The target is a bacterial protein containing a type I restriction enzyme R protein N-terminal domain; the sequence shown may be just one domain of it.

Target sequence: MILDQVTDYITGKEIDNVGAEASRQIFEKFLVETKGYAKSDILVDVPLTVQFKGEDYPSVIDLIVSVEDRPFMAITCVAGSIGSYEREILAGARLLYDHIVPFAVSTDARDAIIKDACTGKTIGQGLDAIPNHTQAQALLKGIEATPLDPEKKSGEMIIYRSFNLEKINK

The starting design, a helical minibinder of 69 residues: QRKEVFALLGAVVEALIKAKEKGEREGDDKFFKEKMREAKKIIKKIDNGDLASAKEDLKELLFILRNAQ

Here is the predicted structure of the unmutated complex.
């Protein structure tokens, strides 16, 4: 068990091959080899800390994909039941940075749900709905950097914390 | 109404933490997982704008969680 490790495709680091890690490795390769994103534009295990009842609760977002140095997609990789985690990554996309990461993706590397993080609406389903790098560049031209309404921030943190209660890294 | 709903959701999350801890101590997380699924459904109601229904569901869930402690 302690010896069951894989080399992360993006970072080259040795990581434990448990939980949804196999799905994440497949999806990382898909992003680079099929969708044309550069490894240097993909961050792995990005920290997000939320406050709940006056205490800090650290968490990670599985992947952040940037385009032209702007965060573009926030991605959670799961082993199955991609619909169970789509709201968590939506909250994560809204909370991570000063401006909303415009797309929130839940995937098991076979299917995906894509949400517009500003509106919360599902705008695509399936791996084919994930923009390739060229499409992402075109989409970004029409997207203004939008901060989360400060009045909504605390609600998003409560929602994120609720899904995080079930989160098992491995 | 939105603020009241999220205050109730926060209370539910706090009670769910206690239910998770109890399940860990007793080696049985079935109750926690069931109530977590119910909380997720209520969050969907909140997102759909069904705040009055979500409020009543949260009150009921909170009562159940507190009495199970």

The site centres on a target helix that presents Gly155, Ile158, Ile159, Ser162, Phe163 and Leu165, a largely nonpolar surface. The target's Phe52, Lys53, Arg87 and Glu166 also take part. All structures and outcomes here are computed predictions, with no measured affinities behind them. Each design is made from, and compared with, the best so far, called the reference. Every swap is in the binder.

## Design 1: Phe6Ser + Asp47Tyr

Phe6, in binder helix 1, rests against the target's Gly155, Ile158 and Ile159; Asp47, in helix 2, forms a salt bridge with target Arg87. For binding, is Phe6Ser + Asp47Tyr an upgrade or a downgrade?

Prediction: A large downgrade. No reliable bound arrangement emerges, so the starting design remains the reference. Losing the ring, the charge pair or both could be responsible.

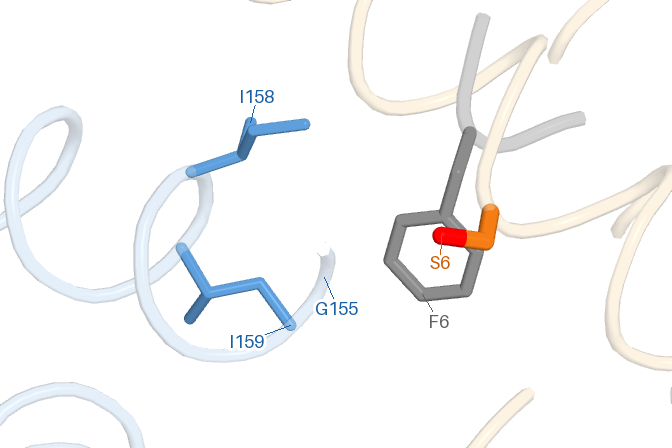
Phe6Ser, with the old side chain in gray, the new in orange, and target Gly155, Ile158 and Ile159 in blue. These views use one predicted model apiece and draw its polar contacts as dashes; the description keeps to bonds found in a majority of the models.

## Design 2: Leu9Phe

Leu9, in helix 1, touches target Ile158. After Leu9Phe, does the binder attach better than before?

Prediction: No, about as before. The ring reaches target Ile159 as well as Ile158, and binder Ile43 picks up target Arg87. There seems to be room for a larger hydrophobic group but little reward, and the swap is not kept.

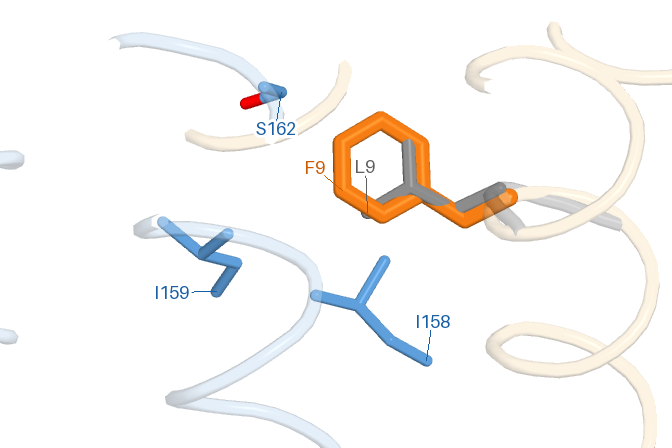
Leu9Phe beside target Ile158, Ile159 and Ser162.

## Design 3: Leu9Ile

Leu9Ile puts an isomer in place of the leucine that meets target Ile158. Would this variant bind more weakly than the reference, or more strongly?

Prediction: More weakly, most likely. Ile9 still meets Ile158, while binder Leu16 gains target Leu165 and binder Ile17 loses target Phe52. Branching nearer the backbone may shift how helix 1 sits. Leu9 stays.

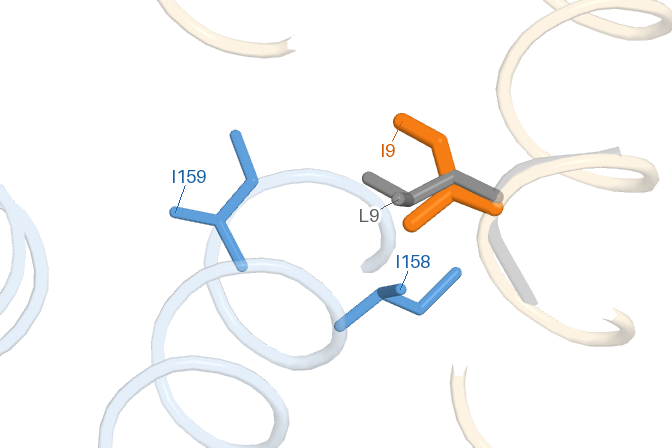
Leu9Ile beside target Ile158 and Ile159.

## Design 4: Met36Lys + Lys40Arg

In helix 2, Met36 touches target Ser162 and Glu166, while Lys40 lies against target Phe163 and pairs with Glu166. How would you rate Met36Lys + Lys40Arg: helps, hurts, or neutral?

Prediction: Helps, and this becomes the reference. Lys36 now touches target Leu165, and Arg40 lies against Phe163 without the salt bridge. Binder Leu16 and Lys20 gain target Leu165 and Glu166, respectively. Arginine's flat end may suit the aromatic ring, but neither swap can take the credit alone.

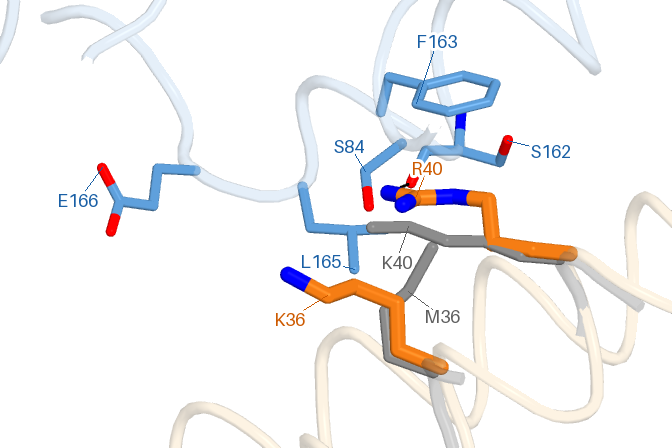
Met36Lys + Lys40Arg with target Ser84, Ser162, Phe163, Leu165 and Glu166.

## Design 5: Arg40Trp + Asp47Tyr

Binder Arg40 contacts target Phe163, and binder Asp47 pairs with target Arg87. Is Arg40Trp + Asp47Tyr an upgrade or a downgrade for binding?

Prediction: A large downgrade, and both swaps are dropped. The binder cannot be placed with confidence. Two bulky rings may crowd this face of helix 2, and tyrosine cannot replace aspartate's charge.

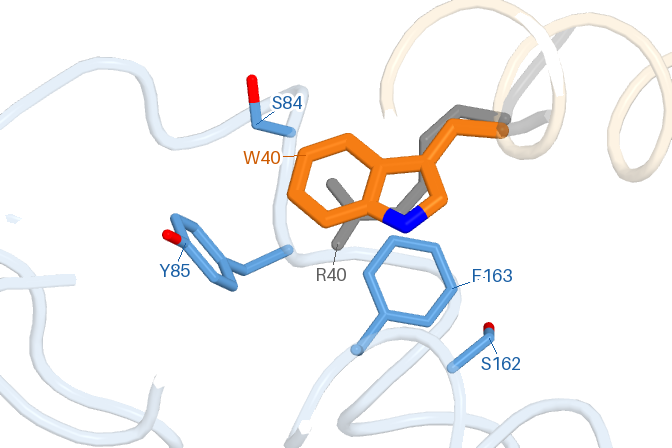
Arg40Trp with target Ser84, Tyr85, Ser162 and Phe163.

## Design 6: Ala39Lys

Ala39, in helix 2, makes no lasting contact with the target. After Ala39Lys, does the binder attach better?

Prediction: Yes, it attaches better. Lys39 lies against target Ser162 and hydrogen bonds to its side chain and backbone. Binder Glu14 gains a salt bridge with target Lys53 and binder Ile43 regains target Phe163, though the contacts Leu16 and Lys20 gained in design 4 disappear. Lysine probably spans a gap that alanine cannot, delivering a donor to the serine's oxygens. The reference now carries Met36Lys + Ala39Lys + Lys40Arg.

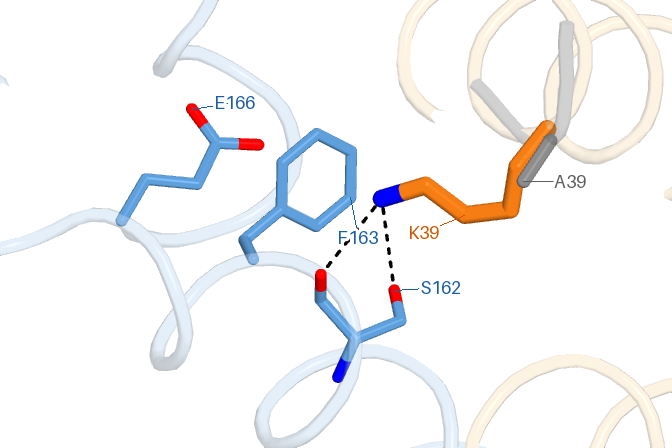
Ala39Lys with target Ser162, Phe163 and Glu166.

## Design 7: Lys36Met + Lys39Ala

In this reference, Lys36 has no steady partner on the target, and Lys39 bonds to target Ser162. Would Lys36Met + Lys39Ala make binding weaker or stronger?

Prediction: Much weaker, most likely, so both lysines stay. Ala39 loses Ser162, and the salt bridge from binder Glu14 to target Lys53 goes. Binder Met36, Phe32 and Arg40 all engage target Glu166, and binder Ile17 meets target Phe52, apparently without compensating. Design 6 suggests that losing Lys39 explains at least part of the drop.

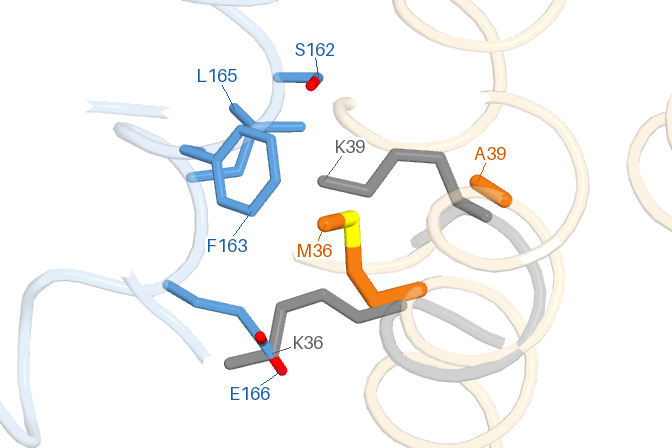
Lys36Met + Lys39Ala with target Ser162, Phe163, Leu165 and Glu166.

## Design 8: Leu9Ser

Leu9Ser places a small polar side chain where leucine touches target Ile158. Does it help, hurt, or make no difference?

Prediction: It hurts badly, and is discarded. No dependable pose is found. Since this is the only swap, a sizeable hydrophobic side chain at position 9 seems necessary to seat helix 1.

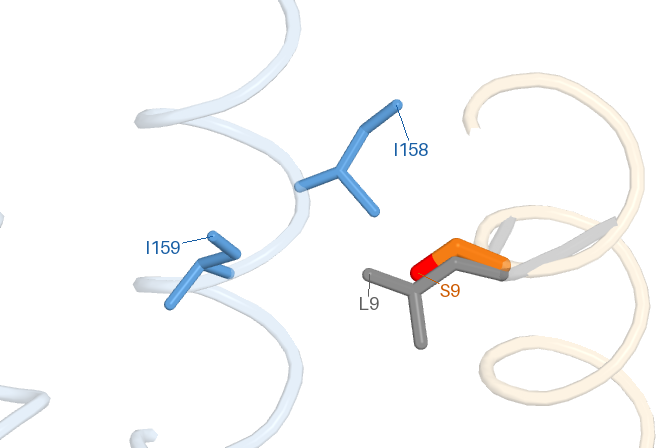
Leu9Ser, laid onto the earlier design's pose, with target Ile158 and Ile159.

## Design 9: Ile43Tyr

Ile43, in helix 2, sits among target Arg87, Ile159 and Phe163. For binding, is Ile43Tyr an upgrade or a downgrade?

Prediction: A large downgrade. Tyrosine keeps those neighbours and adds a hydrogen bond to target Ser162, but binder Asp47 loses its packing against Arg87 and binder Glu14 its salt bridge. The ring is probably too bulky for the space, so Ile43 stays.

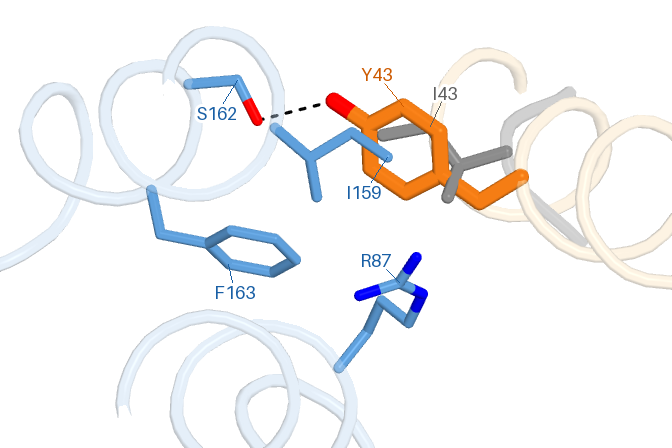
Ile43Tyr among target Arg87, Ile159, Ser162 and Phe163.

## Design 10: Lys35Gly

Lys35, in helix 2, has no persistent target contact. Does the binder attach better after Lys35Gly?

Prediction: No, about as before. Gly35 finds no partner either, which probably explains the indifference, although glycine generally makes helices less stable. The reference is unchanged.

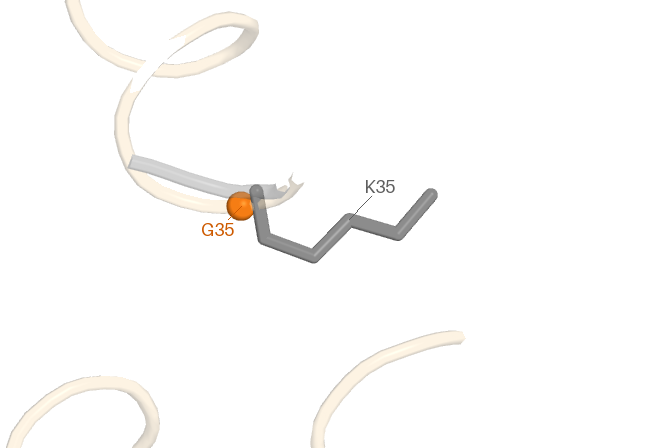
Lys35Gly, with no target residue near enough to be drawn.

## Design 11: Phe6Glu + Glu26Lys

Phe6 covers target Gly155, Ile158 and Ile159; Glu26, further along helix 1, has no regular target contact. Would Phe6Glu + Glu26Lys bind more weakly than the reference, or more strongly?

Prediction: More weakly, most likely, and neither swap is kept. Glu6 retains Gly155 and hydrogen bonds to target Ser154, but leaves the isoleucines. Lys26 stays out of the interface, and binder Glu14 loses its salt bridge. Uncovering the nonpolar patch is the likelier cause, though the swaps are not separated.

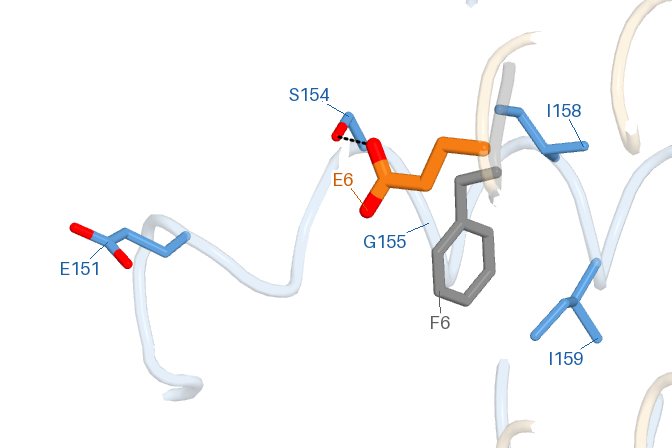
Phe6Glu with target Glu151, Ser154, Gly155, Ile158 and Ile159.

## Design 12: Ile43Phe

Ile43Phe introduces a ring without tyrosine's hydroxyl where isoleucine meets target Arg87, Ile159 and Phe163. What is your rating: helps, hurts, or neutral?

Prediction: Hurts, by a wide margin, and Ile43 remains. Phe43 touches the same residues, so the contacts alone do not explain it. Together with design 9, this points to the ring's size or shape more than to the hydroxyl.

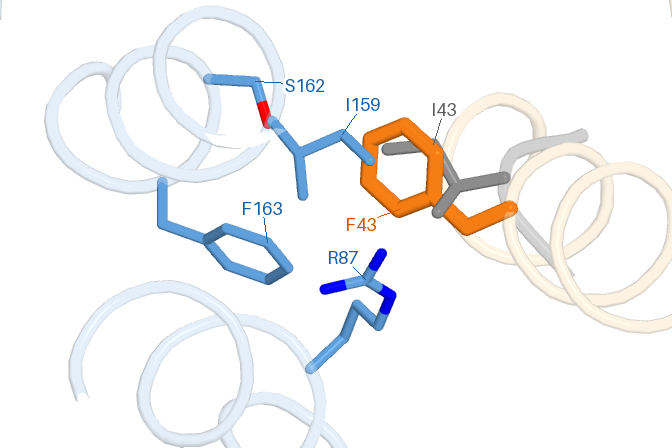
Ile43Phe among target Arg87, Ile159, Ser162 and Phe163.

## Design 13: Leu9Phe + Ile43Met

Leu9 meets target Ile158, and Ile43 meets target Arg87, Ile159 and Phe163. After Leu9Phe + Ile43Met, does the binder attach better?

Prediction: No, it attaches far less well, and the reference stands. Phe9 adds target Ile159 and Ser162, and Met43 keeps isoleucine's partners. Binder Arg40 trades Phe163 for a hydrogen bond to the backbone of target Gly83, and Glu14's salt bridge disappears. Because Leu9Phe is neutral in the starting design, suspicion falls on the longer, more flexible methionine, or on the combination.

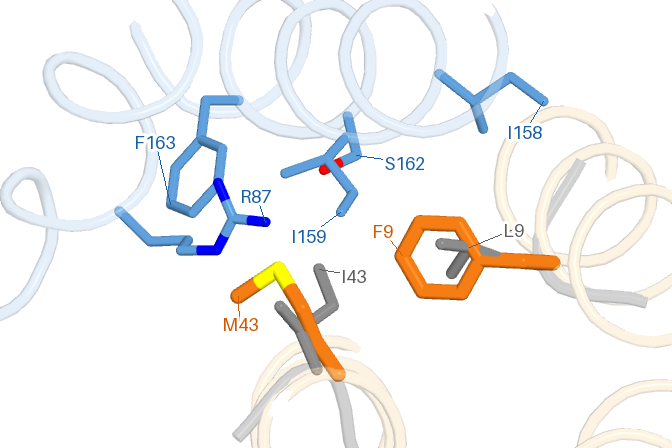
Leu9Phe + Ile43Met with target Arg87, Ile158, Ile159, Ser162 and Phe163.

## Design 14: Phe6Ser

Phe6Ser, this time alone, replaces the ring lying over target Gly155, Ile158 and Ile159. Would binding be weaker or stronger?

Prediction: Much weaker, most likely, so Phe6 stays. Serine only grazes Gly155 and Ile158. Glycine, lacking a side chain, probably leaves a hollow beside the isoleucines that a phenyl ring fills and serine cannot.

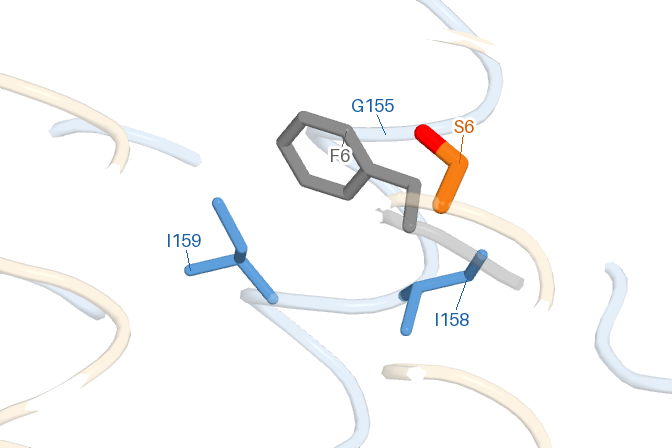
Phe6Ser with target Gly155, Ile158 and Ile159.

## Design 15: Phe6His + Lys36Tyr

Phe6 spans target Gly155, Ile158 and Ile159, while Lys36 has no firm target contact. Is Phe6His + Lys36Tyr an upgrade or a downgrade for binding?

Prediction: A downgrade, and it is set aside. His6 holds only Gly155, while Tyr36 gains target Phe163 and Glu166. A smaller, more polar ring probably suits the isoleucines less well, although Tyr36 may share the blame.

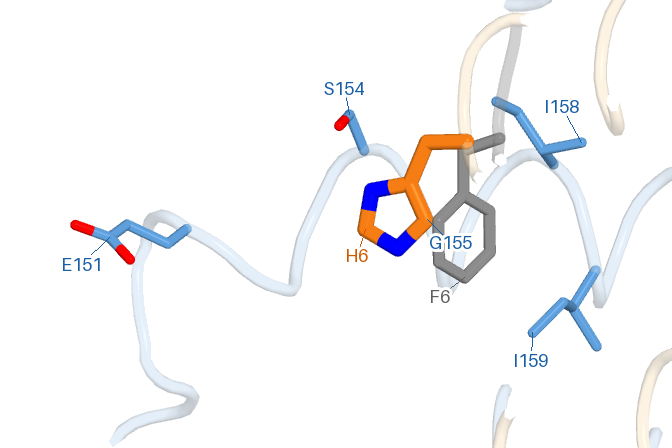
Phe6His with target Glu151, Ser154, Gly155, Ile158 and Ile159.

## Design 16: Glu14Tyr + Asp47Tyr

Glu14, in helix 1, touches target Phe52 and pairs with target Lys53; Asp47 pairs with target Arg87. Does Glu14Tyr + Asp47Tyr make the binder attach better?

Prediction: No, it attaches far less well, and both acids are retained. The variant adopts a different pose, with Tyr14 against target Pro71, Tyr97 and His99, and Tyr47 touching target Thr11 and hydrogen bonding to the backbone of target Val44. The salt bridges may help hold the binder at its original site.

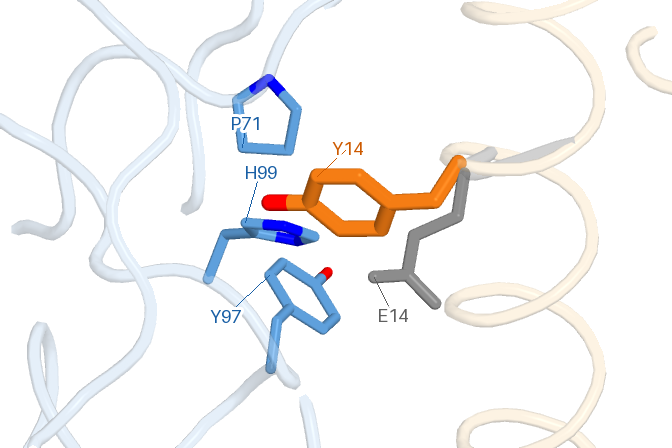
Glu14Tyr, with the old binder laid onto the new pose, near target Pro71, Tyr97 and His99.

## Design 17: Leu9Phe + Ile43Val

Leu9 leans on target Ile158, and Ile43 on target Arg87, Ile159 and Phe163. How does Leu9Phe + Ile43Val rate: helps, hurts, or neutral?

Prediction: Hurts, though less than the pairing with methionine, and it is not kept. Phe9 again adds target Ile159 and Ser162, and Val43 keeps isoleucine's neighbours. Valine shares isoleucine's branching but is one carbon smaller, so it may underfill the space; it is not tested alone.

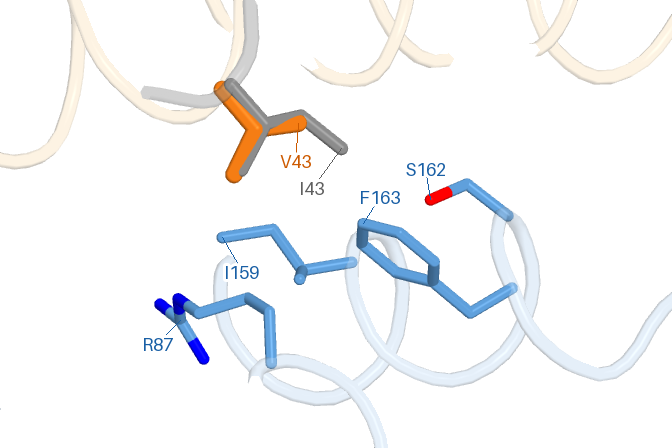
Ile43Val among target Arg87, Ile159, Ser162 and Phe163.

## What this target wants

The best overall is design 6, carrying Met36Lys + Ala39Lys + Lys40Arg. It is predicted to bind far better than the starting design, with a confidently modelled interface.

Final sequence: QRKEVFALLGAVVEALIKAKEKGEREGDDKFFKEKKREKRKIIKKIDNGDLASAKEDLKELLFILRNAQ

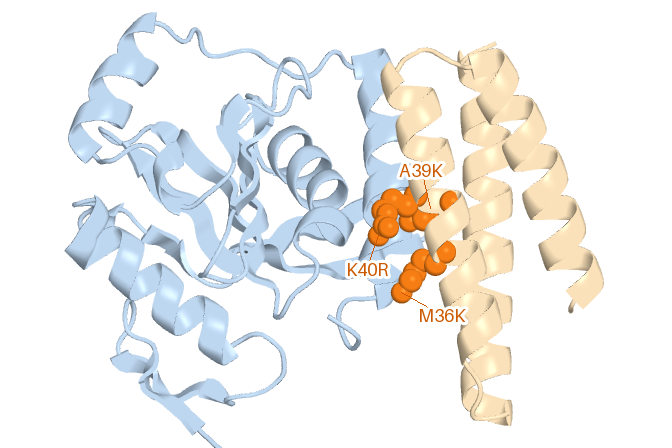
The final complex, with the target pale blue, the binder pale orange, and the side chains from Met36Lys + Ala39Lys + Lys40Arg as orange spheres.

On binder helix 1, the predictions favor a large nonpolar ring at position 6, over target Gly155, Ile158 and Ile159, and leucine or phenylalanine at position 9. Binder Val13, never varied, touches target Phe52 and Ser162. On helix 2, they favor lysine at 39, donating hydrogen bonds to target Ser162, and isoleucine at 43. Binder Arg40, which ends up against target Phe163 and hydrogen bonded to target Ser84, is favored together with Lys36. The acids at 14 and 47, facing target Lys53 and Arg87, look worth keeping, although neither is changed alone.

The predictions argue against small or polar residues at 6, serine or isoleucine at 9, and aromatic rings at 43, and less certainly against methionine or valine at 43 and tyrosine at 47. In these models, a new hydrogen bond does not appear to make up for a poor hydrophobic fit.